The site on this target, a FERM domain-containing protein from bony vertebrates (Euteleostomi), poses a mixed chemical problem. Greasy side chains on neighbouring strands lie beside a cluster of acidic residues, while a helix along one edge offers aromatic, aliphatic and basic groups. A binder has to bury oil against oil without stranding charge. The binder here is a nanobody, a single antibody domain that makes contact mainly through three loops, CDR1 to CDR3. Every structure and every binding effect below is computed, not measured, and may be mistaken.

Target sequence: MNKLNFHNNRVMQDRRSVCIFLPDDESLNIIINVKILCHQLLVQVCDLLRLKDCHLFGLSVIQNNEHVYMELSQKLYKYCPKEWKKEASKGIDQFGPPMIIHFRVQYYVENGRLISDRAARYYYYWHLRKQVLHSQCVLREEAYFLLAAFALQADLGNFKRNKHCGKYFEPEAYFPSWVVSKRGKDYILKHIPNMHKDQFALTASEAYLKYIKEAVRLDDVAVHYYRLYKVQN
Starting nanobody sequence: EVQLVESGGGLVQTGGSLRLSCTASGSISSFIYIGWYRQVPGTQYELVAGITRFGRTIYEDSVKGRFTISRDNAKNTLYLQMNSLKPEDTGMYYCAGLQELSPGLSWGQGTQVTVSS

Co-folded model of the target and the binder:
Amino acid sequence: MNKLNFHNNRVMQDRRSVCIFLPDDESLNIIINVKILCHQLLVQVCDLLRLKDCHLFGLSVIQNNEHVYMELSQKLYKYCPKEWKKEASKGIDQFGPPMIIHFRVQYYVENGRLISDRAARYYYYWHLRKQVLHSQCVLREEAYFLLAAFALQADLGNFKRNKHCGKYFEPEAYFPSWVVSKRGKDYILKHIPNMHKDQFALTASEAYLKYIKEAVRLDDVAVHYYRLYKVQN
Amino acid sequence: EVQLVESGGGLVQTGGSLRLSCTASGSISSFIYIGWYRQVPGTQYELVAGITRFGRTIYEDSVKGRFTISRDNAKNTLYLQMNSLKPEDTGMYYCAGLQELSPGLSWGQGTQVTVSS
């Protein structure tokens, strides 16, 4: 059917489908052996993304509406749907829906310049950009405007008057919803073009670095939150 | 919870066209990713085309240039325009999407596409 099935059937028994979502919301759809180690899967993902360095990234699954990072020394099936394990010892393939996995930043750095790999910087940038869309630092409202300008420069390149006029971007793709609600779309569309223009000549990679630098100054960005419970002795 | 309903499948000759539709019971914009998968029984699901929350599209190599994914937020509908259809495009086509913090995709029931030679 597809190119992966035509020559590996005898070797690839116990096949399982995974769908790995990336920080930019795109996905990799791959077939793996049910007994794969989480480390081996991470290496495959990094190879597919042509990452030279993936030490800041991990793989997670959703459990109880939270990301749970998988331990690299474990088999992937420790985290799989129960259906994956049945008949695996008998070499039976499964053709059900793919397991959903997320490729995400697991370890944050203080300085984005430490991320020398251009592809790693791109995914780190997108990870933070998604966190910014959920950020609620109400005393730092001006930061979101600067962040939007860097993201616009990264997405669209240099400001061009004849092309970037009127509504040339969706505010909800660049700002947290509370900022859009508080200021209104008309205000944002009126003030952002000059700030976008101020980023003239920044390459996409340079804009990623400036975005990362500004984003980490927000108290609720570049952190992981964990649920805590009271424990009775 | 959010239901996805496909329509537009059918029998078509090689070289023909079909347009698939997928209507969501909730807002289609609530999905961080939504797209089309296809399956021939006894094989793995294959991604055909997808669109992210921010409008980026992805296509499987074999459909690139022939298929077009689009979204109409006003009609709460995802489309797949399939042109220059080939017998190897035959399969059950599913609309599937991922909501934020969901452990898995939400799937429709599927619509059959059959391309005859």
């Amino acid at each position: 059917m597809n190119k992966l099935n035509f020559h590996n059937n005898r070797v690839m028994q116990d096949r399982r489908s995974v769908c790995i979502f990336l920080p930019d919301d795109e996905s990799l759809n791959i077939i793996i052996n049910v007994k794969i180690l989480c480390h081996q899967l991470l290496v495959q993902v990094c190879d597919l993304l042509r990452l030279k360095d993936c030490h800041l990234f991990g793989l997670s699954v959703i459990q109880n509406n939270e990301h749970v990072y998988m331990e690299l020394s474990q088999k992937l099936y420790k985290y799989c749907p129960k259906e994956w394990k049945k008949e695996a010892s008998k070499g039976i393939d499964q053709f059900g829906p793919p397991m959903i996995i997320h490729f995400r930043v697991q370890y944050y750095v203080e300085n984005g310049r430490l991320i020398s790999d251009r592809a790693a910087r791109y995914y780190y940038y997108w990870h933070l950009r998604k966190q910014v869309l959920h950020s609620q630092c109400v005393l730092r409202e001006e930061a979101y405007f600067l962040l939007a300008a860097f993201a616009l420069q990264a997405d669209l390149g240099n400001f061009k008057r004849n092309k970037h006029c009127g509504k040339y971007f969706e505010p909800e793709a660049y700002f947290p919803s509370w900022v859009v609600s508080k200021r209104g779309k008309d205000y944002i569309l009126k003030h952002i073009p000059n700030m976008h223009k101020d980023q003239f000549a920044l390459t996409a990679s340079e804009a990623y670095l400036k975005y990362i630098k500004e984003a980490v100054r927000l108290d609720d960005v570049a952190v992981h939150y964990y649920r805590l419970y009271k424990v009775q002795n | 919870e959010v239901q996805l309903v496909e329509s537009g499948g059918g029998l078509v000759q090689t070289g023909g066209s079909l347009r698939l539709s997928c209507t969501a019971s909730g807002s289609i914009s609530s999905f961080i990713y939504i797209g089309w998968y296809r399956q021939v029984p006894g094989t793995q699901y294959e991604l055909v085309a997808g669109i992210t929350r921010f409008g980026r599209t992805i296509y499987e190599d074999s459909v690139k240039g022939r298929f077009t994914i689009s979204r109409d937020n006003a009609k709460n509908t995802l489309y797949l325009q399939m042109n220059s259809l080939k017998p190897e495009d035959t399969g059950m086509y599913y609309c599937a999407g991922l909501q934020e913090l969901s452990p898995g995709l939400s799937w429709g029931q599927g619509t059959q596409v059959t391309v005859s030679s």

Both chains are numbered sequentially, not by an antibody scheme. On the target, Phe21, Ile31 and Ile100 supply strand hydrophobics, Asp24, Asp25 and Glu26 the acidic cluster, and Trp126, Lys130 and Leu133 part of the helix. The loop from Phe95 to Pro98 completes the site. In the starting model, the binder's Arg56 forms a salt bridge with Asp24, Leu98 sits against Phe21 and Ile100, and framework residues Gln44, Tyr45 and Trp107 cover the loop. Each variant is compared with the parent sequence, meaning the best design up to that point.

Variant 1: p.Arg53Tyr

Arg53 lies in CDR2 and makes only slight contact with the target's Asp25 and Lys130. Replacing it with tyrosine is predicted to be beneficial, and the parent sequence now carries Tyr53. In the new model, the tyrosine side chain rests against Lys130 and Leu133, and its backbone hydrogen-bonds to Asp25. Binder Thr52 also gains a hydrogen bond to Asp25. A likely reason is that an aromatic ring suits Leu133 better than a charged chain does, and removes a positive charge from beside Lys130.

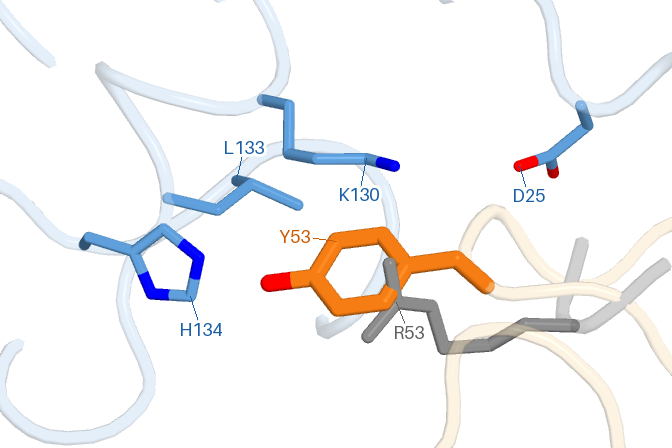
Close-up of p.Arg53Tyr, with the old side chain in gray, the new one in orange and target residues Asp25, Lys130, Leu133 and His134 in blue. In every panel, a dashed line is a polar contact in that particular model; a bond that most other predictions lack is treated as absent in the text.

Variant 2: p.Thr52Asp

Thr52, next door in CDR2, touches the target's Asp25 and hydrogen-bonds to it. The edit to aspartate ranks far worse in the prediction, so Thr52 stays. The model settles on no reliable placement for this variant, leaving no new contacts to interpret. Charge offers a plausible explanation: a second aspartate facing Asp25 should be repelled.

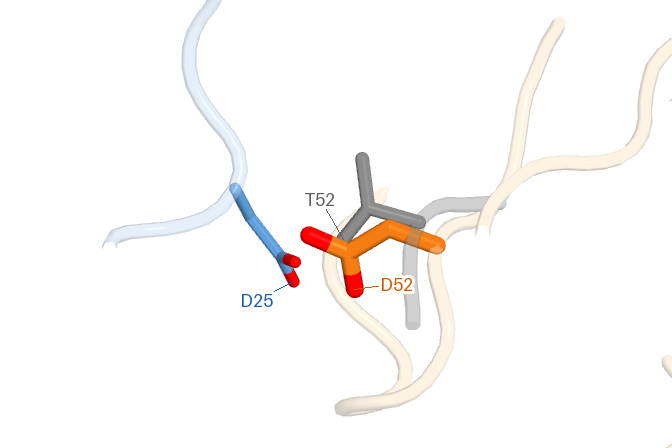
Close-up of p.Thr52Asp laid onto the parent's pose, with target residue Asp25.

Variant 3: p.Tyr33Gln

Tyr33, in CDR1, has only a marginal contact with the target's Phe21. With glutamine in its place, the design comes out ahead in the prediction, and Gln33 joins the parent sequence. The new side chain lies against Phe21 and hydrogen-bonds to Ser27 and to the backbone of Asp25. The binding position moves, and the hydrogen bonds from Thr52 and Tyr53 to Asp25 disappear. The gain probably reflects the amide's ability to serve this polar stretch of strand while still touching Phe21.

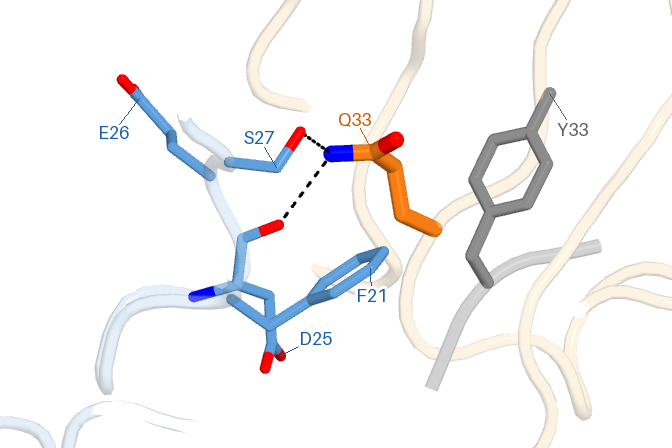
Close-up of p.Tyr33Gln, with target residues Phe21, Asp25, Glu26 and Ser27.

Variant 4: p.Arg56Phe

Arg56, in CDR2, now forms salt bridges with the target's Asp24 and Glu26 and a hydrogen bond to Tyr122. Phenylalanine here is predicted to be strongly deleterious, and the parent sequence keeps its arginine. The new ring lies against Trp126, but all of the arginine's polar contacts are gone, as is the hydrogen bond from binder Gln39 to the backbone of Phe95. Most likely, one aromatic contact cannot repay the loss of a positive charge between two acids.

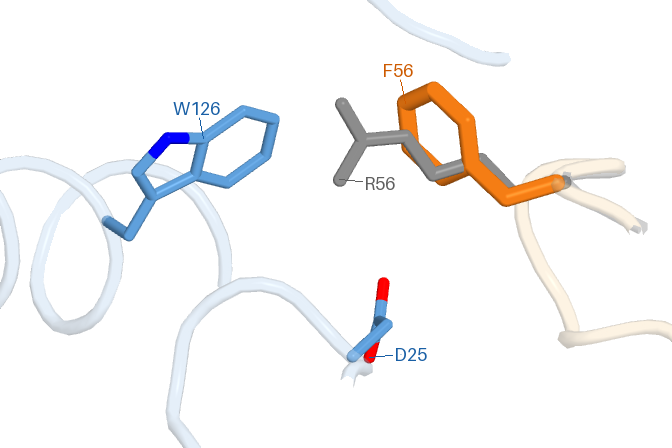
Close-up of p.Arg56Phe, with the parent binder laid onto the variant's pose and target residues Asp25 and Trp126.

Variant 5: p.Thr52His

This edit returns to Thr52, which in the current parent touches Asp25 without a hydrogen bond. Histidine underperforms in silico, and the edit is dropped. His52 still touches Asp25 and no other contact is recorded as changing, so the contacts do not explain the drop. The larger side chain may simply fit less well.

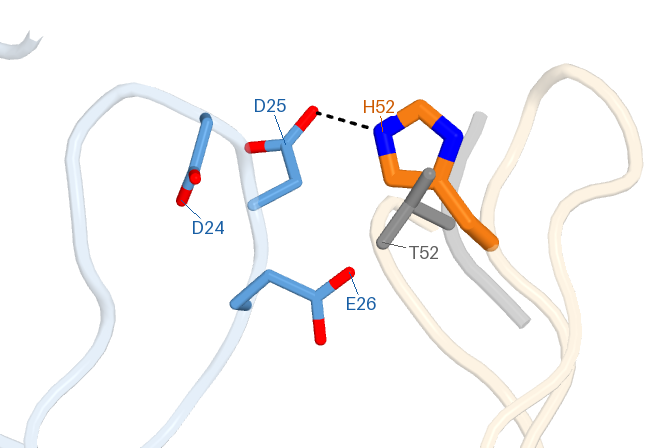
Close-up of p.Thr52His, with target residues Asp24, Asp25 and Glu26.

Variant 6: p.Gly104Asp

Gly104 sits in CDR3, at the margin of the target's Ile100. Aspartate at this position is predicted to be neutral, and the parent sequence is unchanged. Asp104 has the same marginal contact. Around it the pose shifts: Gln33 gives up its contacts with Phe21, Asp25 and Ser27, while Ile32 reaches Phe21 and Thr52 and Tyr53 regain hydrogen bonds to Asp25. These exchanges may roughly cancel.

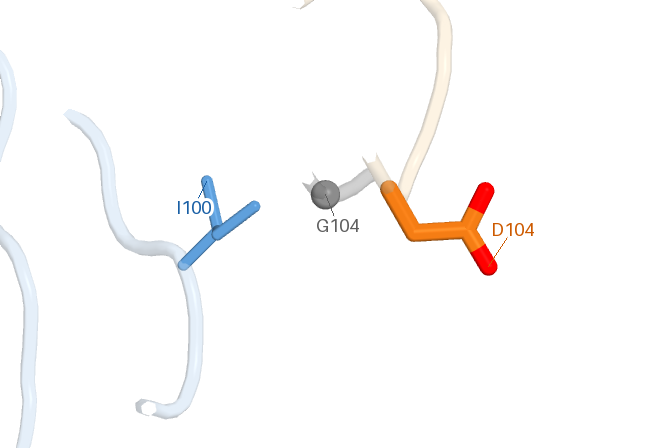
Close-up of p.Gly104Asp, with target residue Ile100.

Variant 7: p.Leu105Val

Leu105, also in CDR3, lies against the target's Phe21 and Ile100. Shortening it to valine makes little difference in the prediction, and leucine is retained. Val105 holds no lasting contact with the target. Gln33 loses its hydrogen bonds to Asp25 and Ser27, but Ile32 now meets Phe21, Thr52 hydrogen-bonds to Asp25 and Tyr53 touches Lys130. Those gains perhaps offset what the smaller side chain no longer covers.

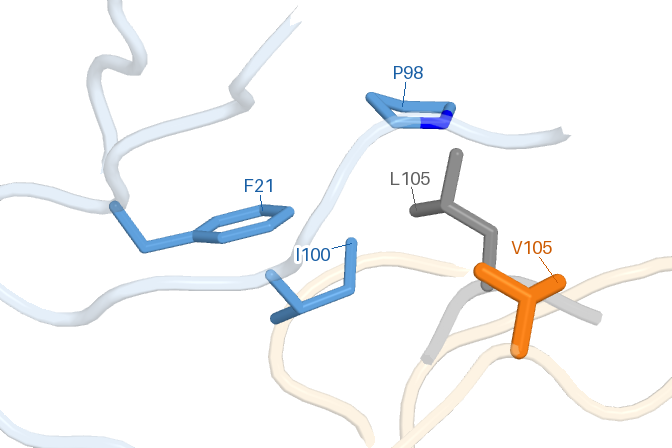
Close-up of p.Leu105Val, with target residues Phe21, Pro98 and Ile100.

Variant 8: p.Ile58Leu + p.Gly104Ser

Two edits arrive together. Ile58, in CDR2, sits against the target's Glu26, and Gly104 remains at the edge of Ile100. The pair outperforms the parent in silico, so Leu58 and Ser104 are both carried forward. Each new residue keeps the contact of the one it replaces, so the contacts do not show where the benefit comes from. Nor can it be assigned to either edit, since neither is tested alone.

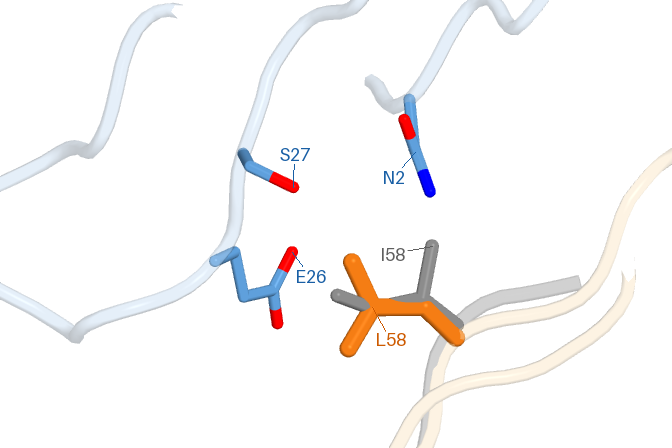
Close-up of p.Ile58Leu, with target residues Asn2, Glu26 and Ser27.

Variant 9: p.Ile32Ala + p.Leu105Pro

In the updated parent, Ile32 of CDR1 touches the target's Asp25, and Leu105 covers Pro98 and Ile100. Changing both is predicted to be severely harmful, and neither edit is kept. Ala32 contacts Phe21, but Pro105 has no stable partner, and Gln33 loses Phe21, Asp25 and Ser27. Thr52 and Tyr53 gain contacts without rescuing the design. Two smaller side chains probably bury less hydrophobic surface, though the share owed to each edit is unknown.

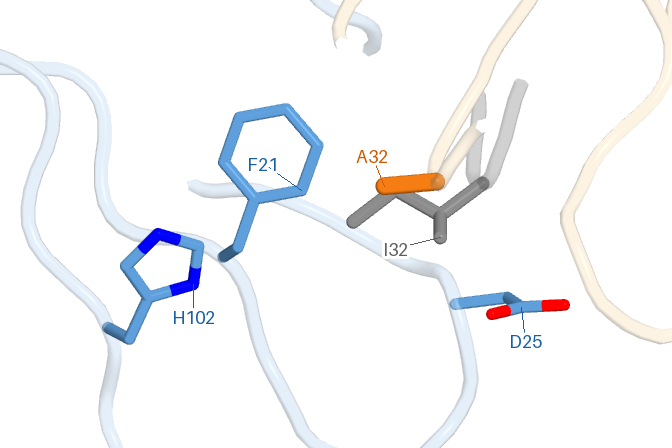
Close-up of p.Ile32Ala, with target residues Phe21, Asp25 and His102.

Variant 10: p.Phe54Ser

Phe54, in CDR2, lies among the target's Trp126, Lys130, Leu133 and Ala173. Serine removes the ring, yet the variant ranks level with the parent, which stays as it is. Ser54 has only faint contact with Trp126 and Ala173, and Ile32 leaves Asp25. Arg56 now reaches across Trp126, which may compensate in part. Otherwise, the contacts give no clear reason why losing so large a side chain costs so little.

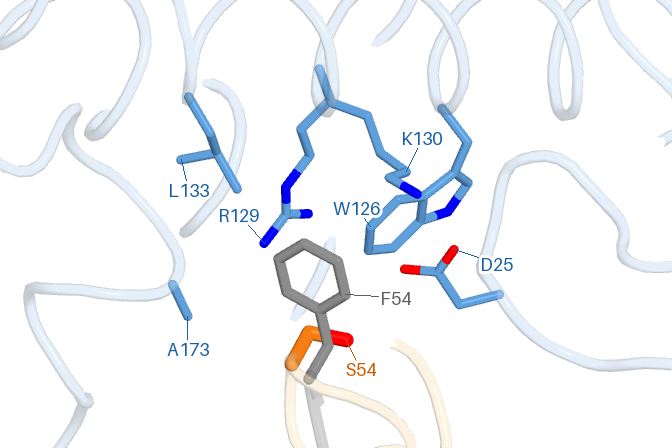
Close-up of p.Phe54Ser, with target residues Asp25, Trp126, Arg129, Lys130, Leu133 and Ala173.

Variant 11: p.Thr52Gly + p.Leu105Pro

Here Thr52 touches the target's Asp25 and Glu26, and Leu105 again covers Pro98 and Ile100. The double edit comes out behind in the prediction and is set aside. Gly52 keeps only a trace of contact with Asp25, while Pro105 moves to Phe6. Gln33 also loses its hydrogen bonds to Asp25 and Ser27. Both original side chains give up contacts, which may contribute, but the pair cannot be separated.

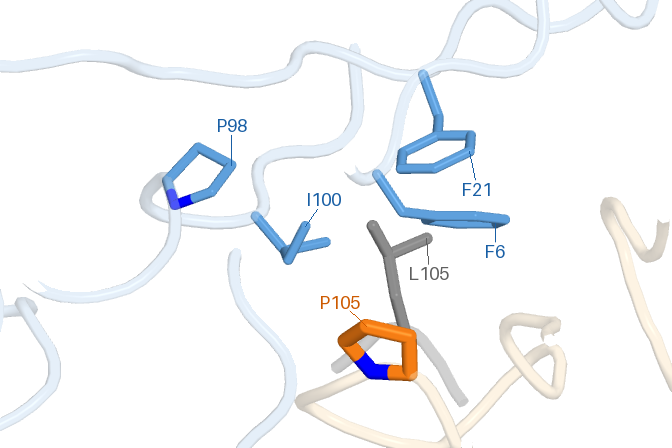
Close-up of p.Leu105Pro, with target residues Phe6, Phe21, Pro98 and Ile100.

Variant 12: p.Leu105Val

The valine edit is repeated, now beside Leu58 and Ser104, with Leu105 touching the target's Pro98 and Ile100. This time it ranks worse than the parent, and leucine remains. Val105 only grazes Ile100, and Gln33 loses Phe21 and its hydrogen bond to the backbone of Asp25. The shorter side chain likely fills the hydrophobic patch less well, a cost that appears to depend on the surrounding sequence, since the same edit was neutral earlier.

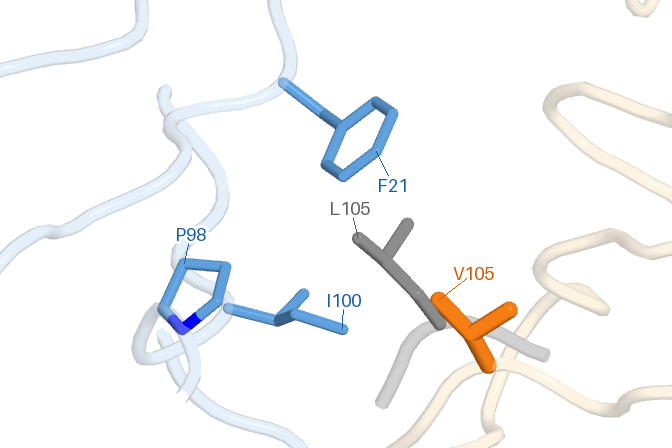
Close-up of p.Leu105Val in the later parent, with target residues Phe21, Pro98 and Ile100.

Variant 13: p.Leu101Ile

Leu101, in CDR3, rests against the target's Asn65. Its isomer isoleucine is predicted to be harmful, and the edit is not adopted. Ile101 keeps the Asn65 contact, but the pose shifts and Gln33 loses its hydrogen bonds to Asp25 and Ser27. A similar loss accompanied the neutral p.Gly104Asp, so it does not settle the matter. The altered branching may fit less comfortably.

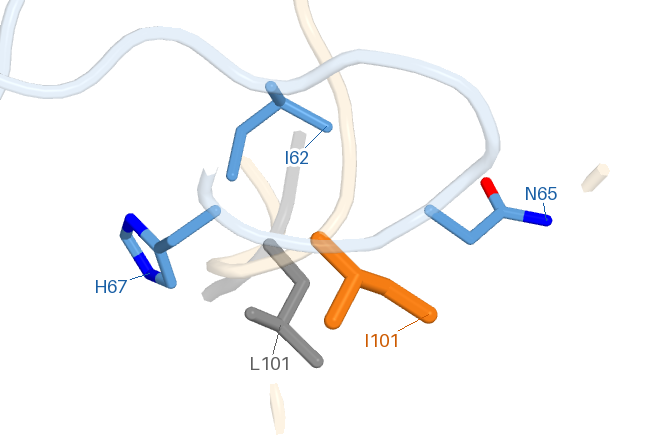
Close-up of p.Leu101Ile, with target residues Ile62, Asn65 and His67.

Variant 14: p.Leu98Glu

Leu98, in CDR3, sits between the target's Phe21 and Ile100. Putting glutamate there is predicted to be highly deleterious, and Leu98 stays. No dependable pose emerges, so there are no new contacts to read. The probable cause is a negative charge forced against two hydrophobic side chains.

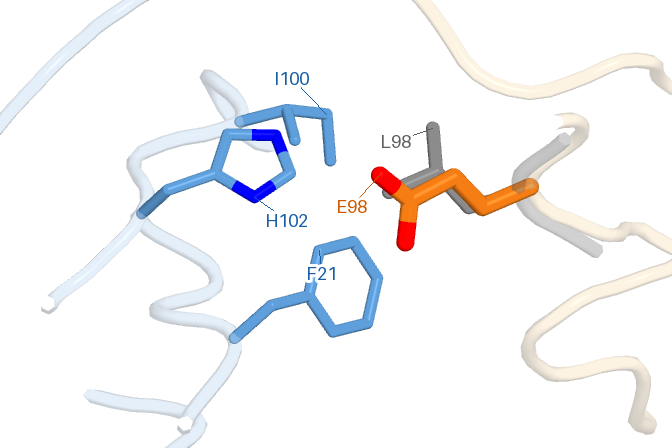
Close-up of p.Leu98Glu, with target residues Phe21, Ile100 and His102.

Variant 15: p.Glu100Tyr

Glu100, in CDR3, hydrogen-bonds to the target's His134. Tyrosine in its place underperforms in silico, and the parent sequence stands. Tyr100 lies against His134 but makes no hydrogen bond to it. Tyr53 gains Leu133, whereas Tyr45 loses Gly96 and Pro97, and Trp107 loses Pro97. Trading an acidic partner for an aromatic one probably suits this histidine less well.

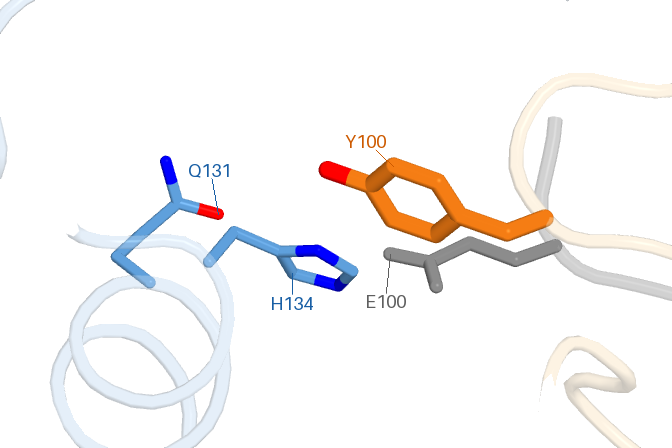
Close-up of p.Glu100Tyr, with target residues Gln131 and His134.

The final sequence

The best design overall combines p.Tyr33Gln, p.Arg53Tyr, p.Ile58Leu and p.Gly104Ser, and is predicted to rank far ahead of the starting sequence.

Final nanobody sequence: EVQLVESGGGLVQTGGSLRLSCTASGSISSFIQIGWYRQVPGTQYELVAGITYFGRTLYEDSVKGRFTISRDNAKNTLYLQMNSLKPEDTGMYYCAGLQELSPSLSWGQGTQVTVSS

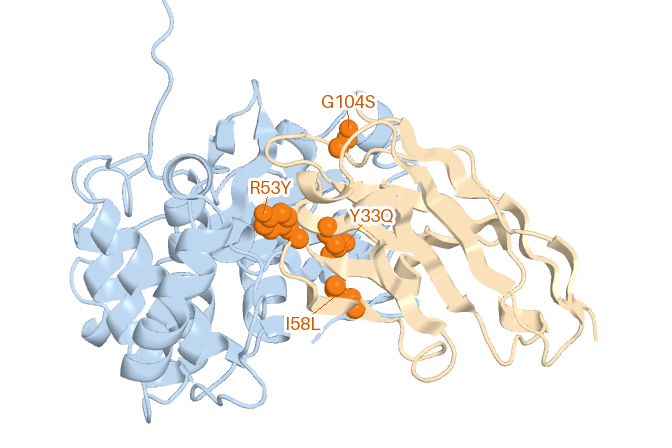
The whole final complex, with the target in pale blue, the binder in pale orange and the side chains that differ from the start as orange spheres.

What this target asks of a binder

The predictions favor a positive charge at position 56, where arginine pairs with the target's Asp24 and Glu26. Position 52, facing Asp25, favors the small, polar threonine: aspartate fares far worse and histidine worse, while glycine is seen only in a losing pair. At position 33, glutamine is preferred to tyrosine, and at 53, tyrosine to arginine.

In CDR3, Leu98 should stay hydrophobic against Phe21 and Ile100, and an acid there is best avoided. Leucine is also the safer choice at 101 and 105, although valine at 105 is neutral in one parent and proline is tested only alongside other edits. Glu100 is preferred to tyrosine opposite His134.

Some positions remain open. Phe54 makes many contacts, yet serine ranks about level. Leu58 and Ser104 help as a pair, with the credit unresolved, and alanine at 32 is never tested alone. Gln44, Tyr45 and Trp107 cover the Phe95 to Pro98 loop in the model, but no edit probes them directly.